Engineer: The target is the PTS EIIB type-1 domain of the PTS system glucose-specific EIIBCA component from Corynebacterium glutamicum: MASKLTTTSQHILENLGGPDNITSMTHCATRLRFQVKDQSIVDQQEIDSDPSVLGVVPQGSTGMQVVMGGSVANYYQEILKLDGMKHFA

The starting antibody Fv, numbered sequentially along each chain, is: VH: QVQLVQSGAEVKKPGASVKVSCKASGYTFLVSNIHWVRQAPGQGLEWMGYIIPYAGAASYHQNFKDRVTMTRDTSISTAYMELSRLRSDDTAVYYCARKLKDEDGPAIFYIWGQGTTVTVSS VL: DIVMSQSPSSLSASVGDRVTITCKSSQSILSSFHKKDALAWYQQKPGKSPKLLIYWASTRASGVPDRFSGSGSGTDFTLTISSLQPEDFATYYCQQTRRLWTFGQGTKLEIK

This is the structural model for those sequences.
Amino acid sequence: MASKLTTTSQHILENLGGPDNITSMTHCATRLRFQVKDQSIVDQQEIDSDPSVLGVVPQGSTGMQVVMGGSVANYYQEILKLDGMKHFA
Amino acid sequence: QVQLVQSGAEVKKPGASVKVSCKASGYTFLVSNIHWVRQAPGQGLEWMGYIIPYAGAASYHQNFKDRVTMTRDTSISTAYMELSRLRSDDTAVYYCARKLKDEDGPAIFYIWGQGTTVTVSS
Amino acid sequence: DIVMSQSPSSLSASVGDRVTITCKSSQSILSSFHKKDALAWYQQKPGKSPKLLIYWASTRASGVPDRFSGSGSGTDFTLTISSLQPEDFATYYCQQTRRLWTFGQGTKLEIK
């Protein structure tokens, strides 16, 4: 069984539209902070449905912030390990 | 035991702003999001947006995003909704509602405030 | 936005009747993560805030009488009151939470 950390990270990336939709990724203490090519393909409610996610907040025309309940840095590092995401390291 | 208590009724003129408060008690304020829903007289329910108290971040329905601001004060467990540039069709009862925190994650409104009537008239 | 269409808009019924209210979504509201339809039902009495009855299409909220039940899947959903009581006079709303939080227009239930 994949860990909850891995499963949630995969779920977030998939519902952001996959690695090809991501142009940058950073984080702060509470949020994963993405820039995306196309906001309209992001499934915000599906990301929000994960218990580890407190909410999803679009920012401007390309920003997408995923607010985590905790361990943001761990989710950030886990997403960096996923296929197609390693070049953001 | 879990309660959301809202501020009192407001009467405003067109062009003004209104700020409605929603004080939470009986649970840990930071762990649940607060949504705002309004209901015009004789009409159905209209979702406006929500505040994430943990981060202070808010997300708004497109119809309101240029006029609404949702904030919170964690020291008094209170969420706020401010609607600016009021018009007569903003006359409504404004509700705050707590999204149920559940391991299975349904985004449903189990606990509602009592509602705040805002009347916008010349 | 996902449009939620309720039927009927209003109805009158007698105490003891079985009452059925339907709700149709303009597209699927199935949550991929939870494998459940993201549909809730609320009761609202005049001058009061809404009260949750049903979530996940068929799960009864705590403290809600057994006479209330929800069913359906995909885009077609039903709220049933198996034996109508005088306190069930109210307006009933469905809500989808799959994409934003959209409510149906309401069904006003009047007791004869």

Analyst: All structures and binding effects here come from computation rather than measurement.

Engineer: How does VL Trp101Gln, in CDR-L3, change binding to the target?

Analyst: It leaves predicted binding about as is. The tryptophan rests against target Gln45, which glutamine only grazes. New VH packing on target Gly55, Asp48 and Ser49 may offset that loss and hydrogen bonds lost elsewhere. The starting design remains the reference.

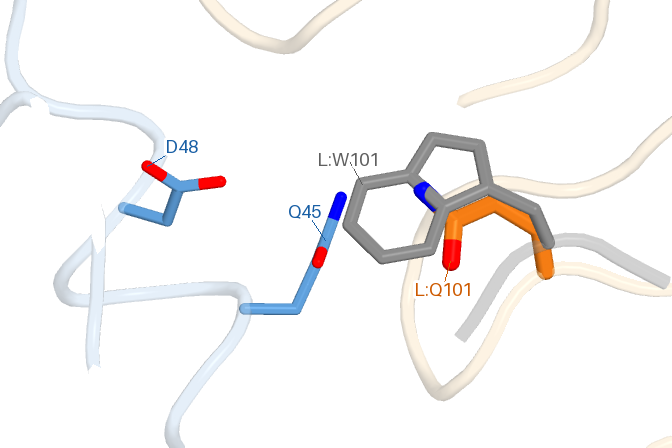
VL Trp101Gln near target Gln45 and Asp48, with the old side chain gray, the new one orange and target residues blue. Dashes in these pictures mark polar contacts in a single prediction; the text follows the consensus of the predictions, so the two can differ.

Engineer: Do VH Ile52Leu and Tyr54Gln in CDR-H2, with VL Ser31Tyr in CDR-L1, improve recognition?

Analyst: No, predicted recognition worsens. VH Leu52 keeps target Gly55 but trades Leu54 and Val67 for Val57. VH Gln54 keeps target Thr30 but loses the tyrosine's contacts with Leu54 and Gly69. VL Tyr31 adds packing on target Gln45, Glu46 and Ser49. Poorer coverage of the hydrophobic patch may outweigh that gain, though no replacement is isolated.

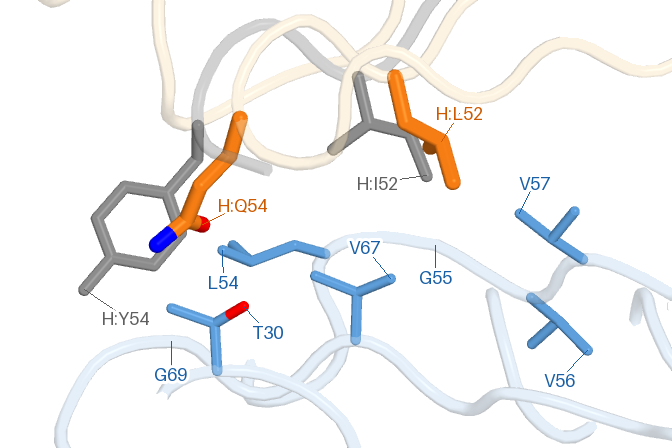
VH Ile52Leu and Tyr54Gln near target Thr30, Leu54, Gly55, Val57, Val67 and Gly69.

Engineer: True or false: VH Lys99Gln and Ile108Gly in CDR-H3, with VL Arg99Ser in CDR-L3, would outperform the reference.

Analyst: True, this design is predicted to outperform it and becomes the reference. At VH 99, a salt bridge to target Asp48 becomes a hydrogen bond. VL Ser99 gives up the arginine's salt bridge to target Asp43 and just brushes Gln45. VH 108 has no lasting target contact either way. Salt bridges may not repay the cost of stripping water from their charges, but the credit belongs to the combination.

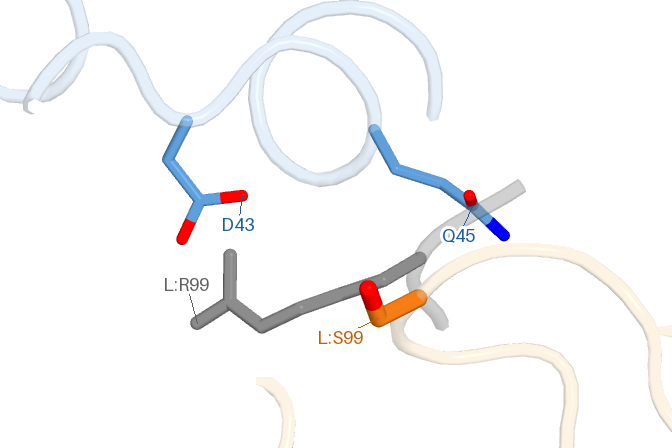
VL Arg99Ser near target Asp43 and Gln45.

Engineer: Characterise the binding outcome of VH Tyr110Ser, in CDR-H3.

Analyst: Computed binding is essentially unchanged, so the tyrosine stays. Neither side chain engages the target steadily. Elsewhere, CDR-H3 gains packing on target Pro51 and Ser49 while VL loses contacts with target Glu46 and Asp50, perhaps an even trade.

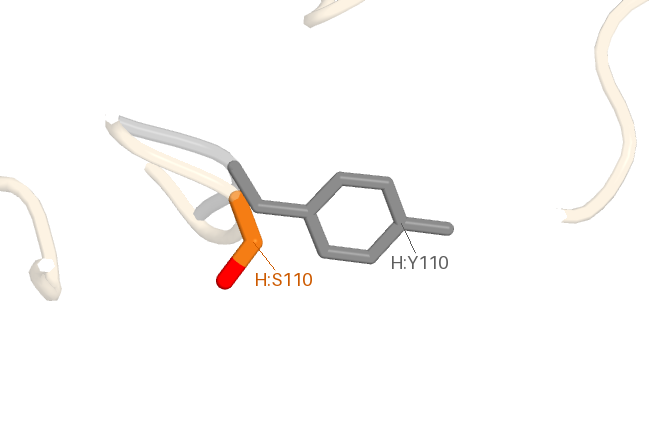
VH Tyr110Ser, with no target residue near enough to draw.

Engineer: How does VH Asp104Arg, also in CDR-H3, affect the thermodynamic favourability of binding?

Analyst: It goes up in the prediction, making this the reference. Neither residue holds a target contact, although nearby VH Pro106 now settles against target Ser49. Swapping a negative charge for a positive one may suit this acidic surface at a distance, but that is an inference.

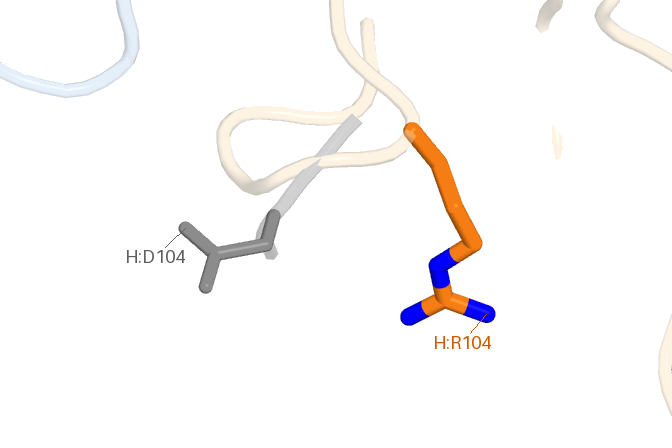
VH Asp104Arg, with the old binder laid onto the new pose and no target residue near enough to draw.

Engineer: Following VH Tyr110Ser on this new reference, how does the binder compare?

Analyst: It is expected to bind worse. The position still has no steady target contact, but VL His34 loses its hydrogen bond to the backbone of target Ser49, and VL Arg98 its salt bridge to target Glu46, despite some VH gains. The effect appears indirect, and a replacement tolerated in one background can be costly in another.

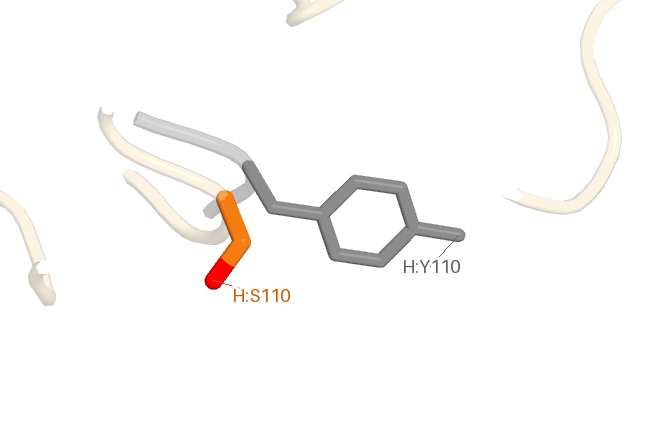
VH Tyr110Ser, with no target residue within drawing range.

Engineer: Explain briefly how VL Ser31His, in CDR-L1, changes binding.

Analyst: It erodes predicted binding. Histidine hydrogen-bonds to target Glu46, as serine does, and adds packing on Gln45. However, VL His34 and Thr97 lose hydrogen bonds to target Ser49 and Gln45. A ring here may displace its neighbours, which would also fit the earlier design containing tyrosine.

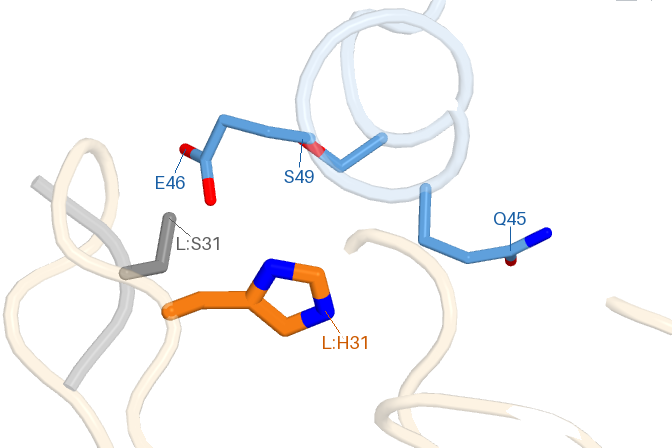
VL Ser31His near target Gln45, Glu46 and Ser49.

Engineer: Does VH Gln99Arg confer improved recognition of the target?

Analyst: No, modelled recognition worsens greatly. Arginine turns the hydrogen bond with target Asp48 into a salt bridge, but surrounding contacts rearrange, with VH Tyr54 leaving target Val67 and VH Ala57 leaving target Val57. A long, positive side chain may fit poorly here despite the complementary charge.

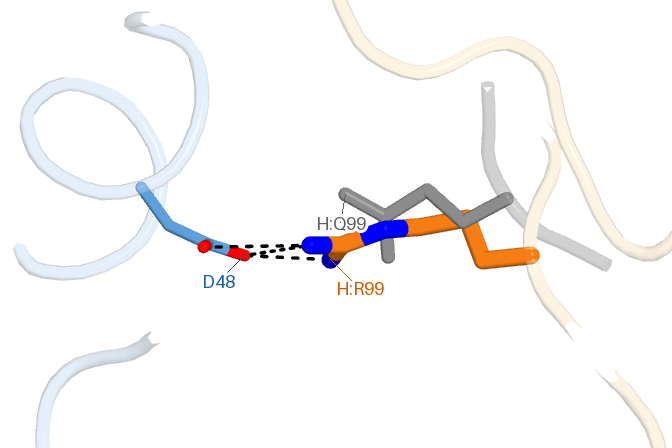
VH Gln99Arg beside target Asp48.

Engineer: True or false: VL His34Asn, in CDR-L1, would outperform the reference.

Analyst: False, it is predicted to underperform by a wide margin. Histidine lies against target Ser49 and hydrogen-bonds to both its side chain and its backbone. Asparagine keeps only the backbone bond, and VH Gln99 also loses its bond to target Asp48. The ring probably offers a fit that the smaller amide cannot match.

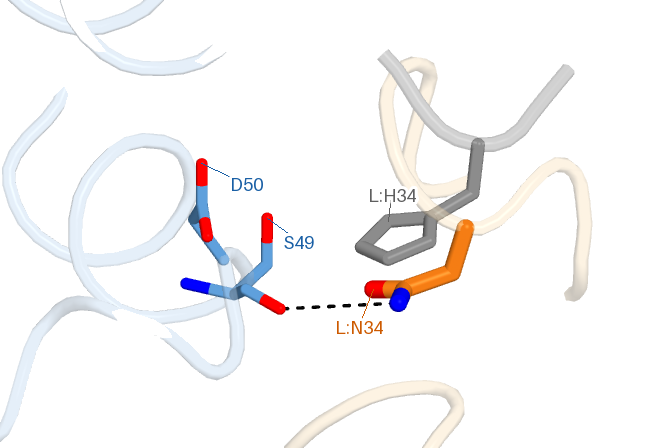
VL His34Asn near target Ser49 and Asp50.

Engineer: What is the binding outcome of VL Leu100Gly, in CDR-L3?

Analyst: Predicted binding improves slightly, and this becomes the reference. Both residues hydrogen-bond to target Gln45 through their backbone, so the leucine side chain appears dispensable. Glycine may let the loop sit more comfortably, but the unchanged contacts do not explain the gain.

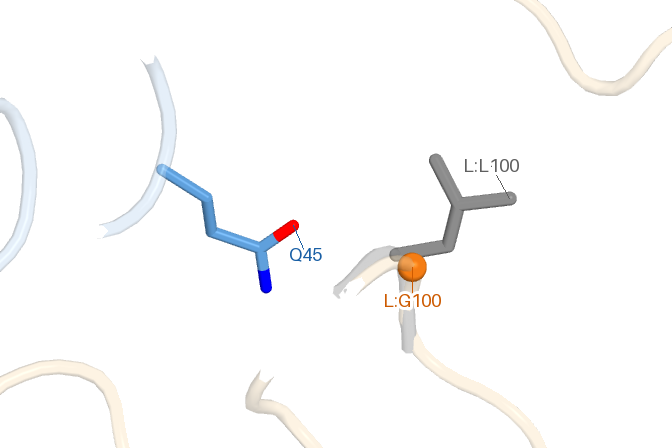
VL Leu100Gly beside target Gln45.

Engineer: How is the favourability of binding affected by VH Val31Glu, in CDR-H1?

Analyst: It is computed to be about the same, so valine stays. Valine sits against target Leu54, which glutamate hardly reaches. Elsewhere, VL Ser32 gains a hydrogen bond to target Glu46, while VH contacts with target Gly69 and Val53 lapse. The valine's hydrophobic contact seems to contribute little.

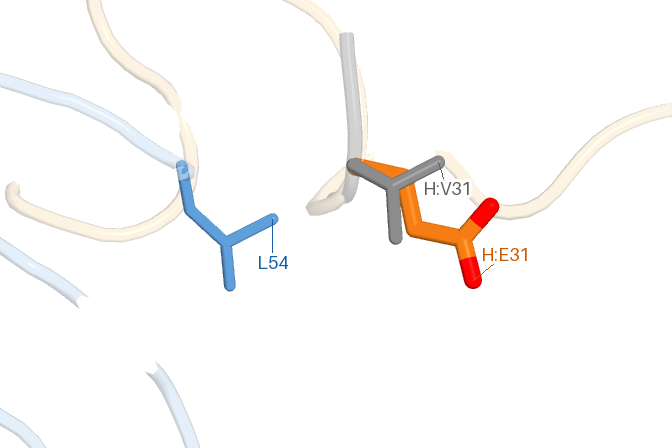
VH Val31Glu beside target Leu54.

Engineer: Following VH Tyr54Asp, with VL Thr97Asp and Gly100Leu in CDR-L3, how does the binder compare with the reference?

Analyst: It is predicted to bind far worse. VH Tyr54 spans target Thr30, Leu54, Val67 and Gly69, whereas aspartate reaches only Leu54. Both VL positions keep their backbone bonds to target Gln45. Lost aromatic packing and extra negative charge near an acidic surface are plausible causes, but their shares cannot be separated.

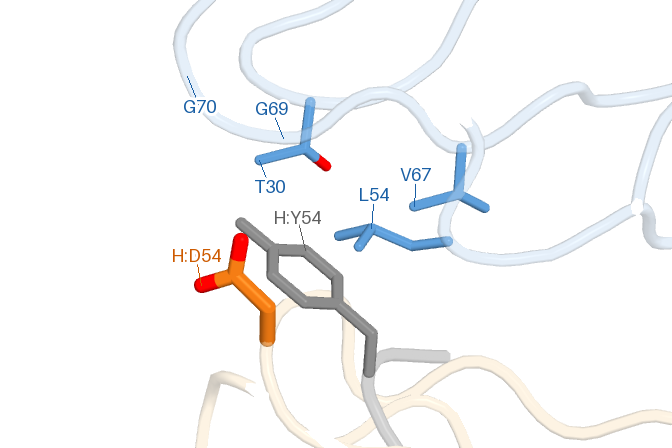
VH Tyr54Asp near target Thr30, Leu54, Val67, Gly69 and Gly70.

Engineer: How does VL Phe33Ser, in CDR-L1, change binding?

Analyst: It leaves modelled binding much as it is, and the reference stands. Phenylalanine leans on target His11. Serine instead hydrogen-bonds to target His11, Asn15 and Glu46, while keeping its own backbone's bond to Glu46. Polar contacts apparently compensate for the ring.

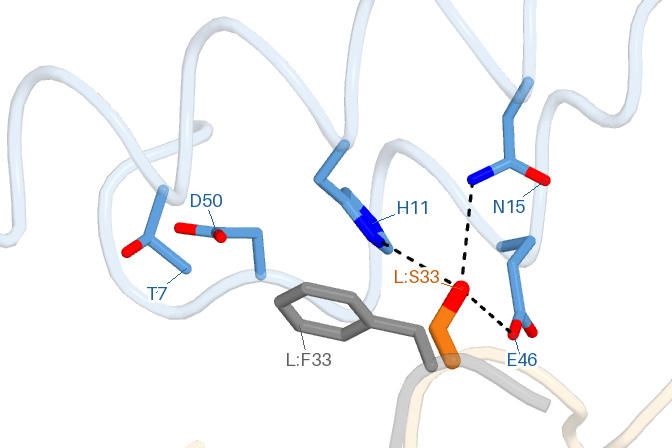
VL Phe33Ser near target Thr7, His11, Asn15, Glu46 and Asp50.

Engineer: Does VH Gln99Glu improve recognition?

Analyst: No, predicted recognition is essentially unaffected, so glutamine stays. Its hydrogen bond to target Asp48 gives way to a close approach of like charges, and the contacts do not explain why that is tolerated. Since glutamate resembles glutamine in shape and arginine fares far worse, size may matter more than charge here.

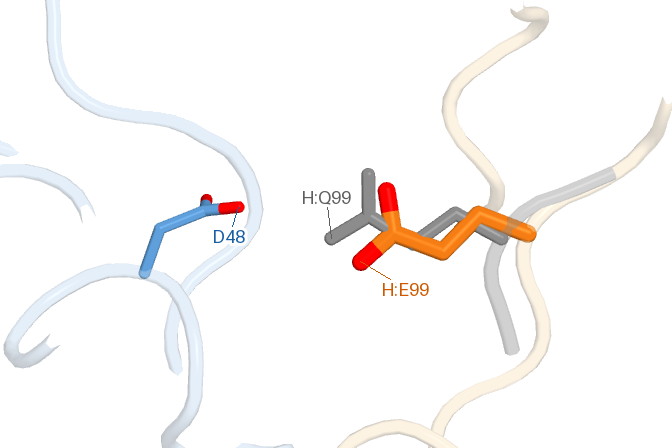
VH Gln99Glu beside target Asp48.

Engineer: True or false: VH Lys101His, in CDR-H3, would outperform the reference.

Analyst: False, it is expected to underperform. Lysine hydrogen-bonds to the backbones of target Asp48 and Val53 and forms a salt bridge with Asp48. Histidine keeps the backbone bonds but loses the bridge, and VH Tyr54 slips off target Gly69. Positive charge seems useful at this position, unlike at VH 99.

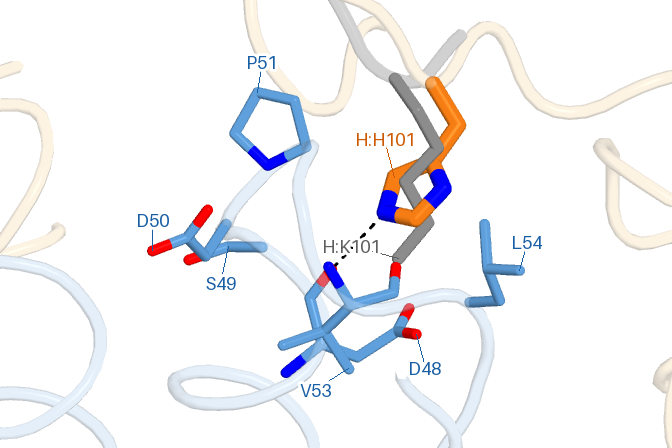
VH Lys101His near target Asp48, Ser49, Asp50, Pro51, Val53 and Leu54.

Engineer: Characterise the binding outcome of VH Lys101Tyr with VL Ser99Lys and Gly100Leu.

Analyst: Computed binding is severely impaired. VH Tyr101 loses the lysine's bonds to target Asp48 and Val53 and finds no stable substitute. VL Lys99 gains a salt bridge with target Asp43, and VL Leu100 keeps the backbone bond to target Gln45. Losing VH Lys101 is a likely contributor, given the histidine result, though this design does not isolate it.

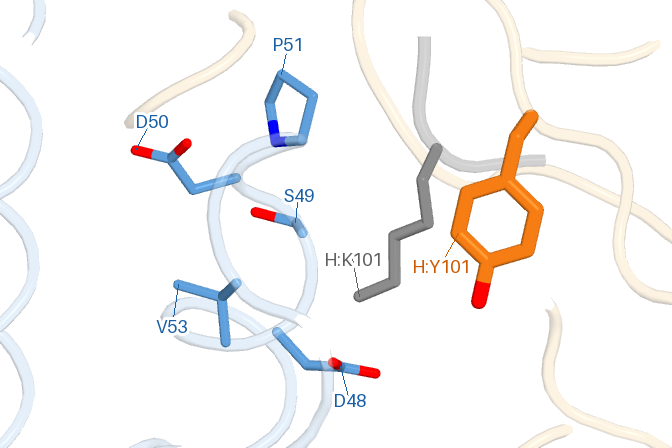
VH Lys101Tyr near target Asp48, Ser49, Asp50, Pro51 and Val53.

Engineer: Which design is best overall?

Analyst: The one carrying VH Lys99Gln, Asp104Arg and Ile108Gly with VL Arg99Ser and Leu100Gly. It is predicted to bind far better than the start, with a confidently modelled interface. Its sequence is: VH: QVQLVQSGAEVKKPGASVKVSCKASGYTFLVSNIHWVRQAPGQGLEWMGYIIPYAGAASYHQNFKDRVTMTRDTSISTAYMELSRLRSDDTAVYYCARQLKDERGPAGFYIWGQGTTVTVSS VL: DIVMSQSPSSLSASVGDRVTITCKSSQSILSSFHKKDALAWYQQKPGKSPKLLIYWASTRASGVPDRFSGSGSGTDFTLTISSLQPEDFATYYCQQTRSGWTFGQGTKLEIK

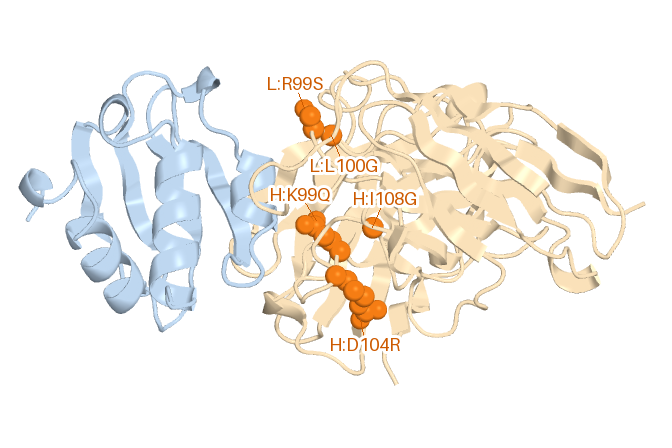
The whole final complex, with the target pale blue, the binder pale orange and side chains that differ from the start as orange spheres.

Engineer: What does this target want from a binder?

Analyst: Along the target's acidic stretch from Asp43 to Asp50, the predictions favour precisely placed polar groups: VH Lys101 on target Asp48, the ring of VL His34 on target Ser49, and the small VL Ser31 on target Glu46. VH 99 suits a medium-length side chain such as glutamine. Target Gln45 is held by the backbones of VL 97 and 100, with glycine slightly preferred at the latter. Away from direct contact, they favour arginine over aspartate at VH 104 and, alongside it, tyrosine at VH 110.

Over the target's Leu54 and Val67 patch, they favour the aromatic VH Tyr54, though that evidence comes from combined replacements. VH 31, VL 33 and VL 101 tolerate the polar alternatives tried.

The predictions argue against arginine at VH 99, bulky rings at VL 31, and giving up VL His34 or VH Lys101. An added salt bridge is no guarantee of better predicted binding, since the side chain carrying the charge apparently also has to fit.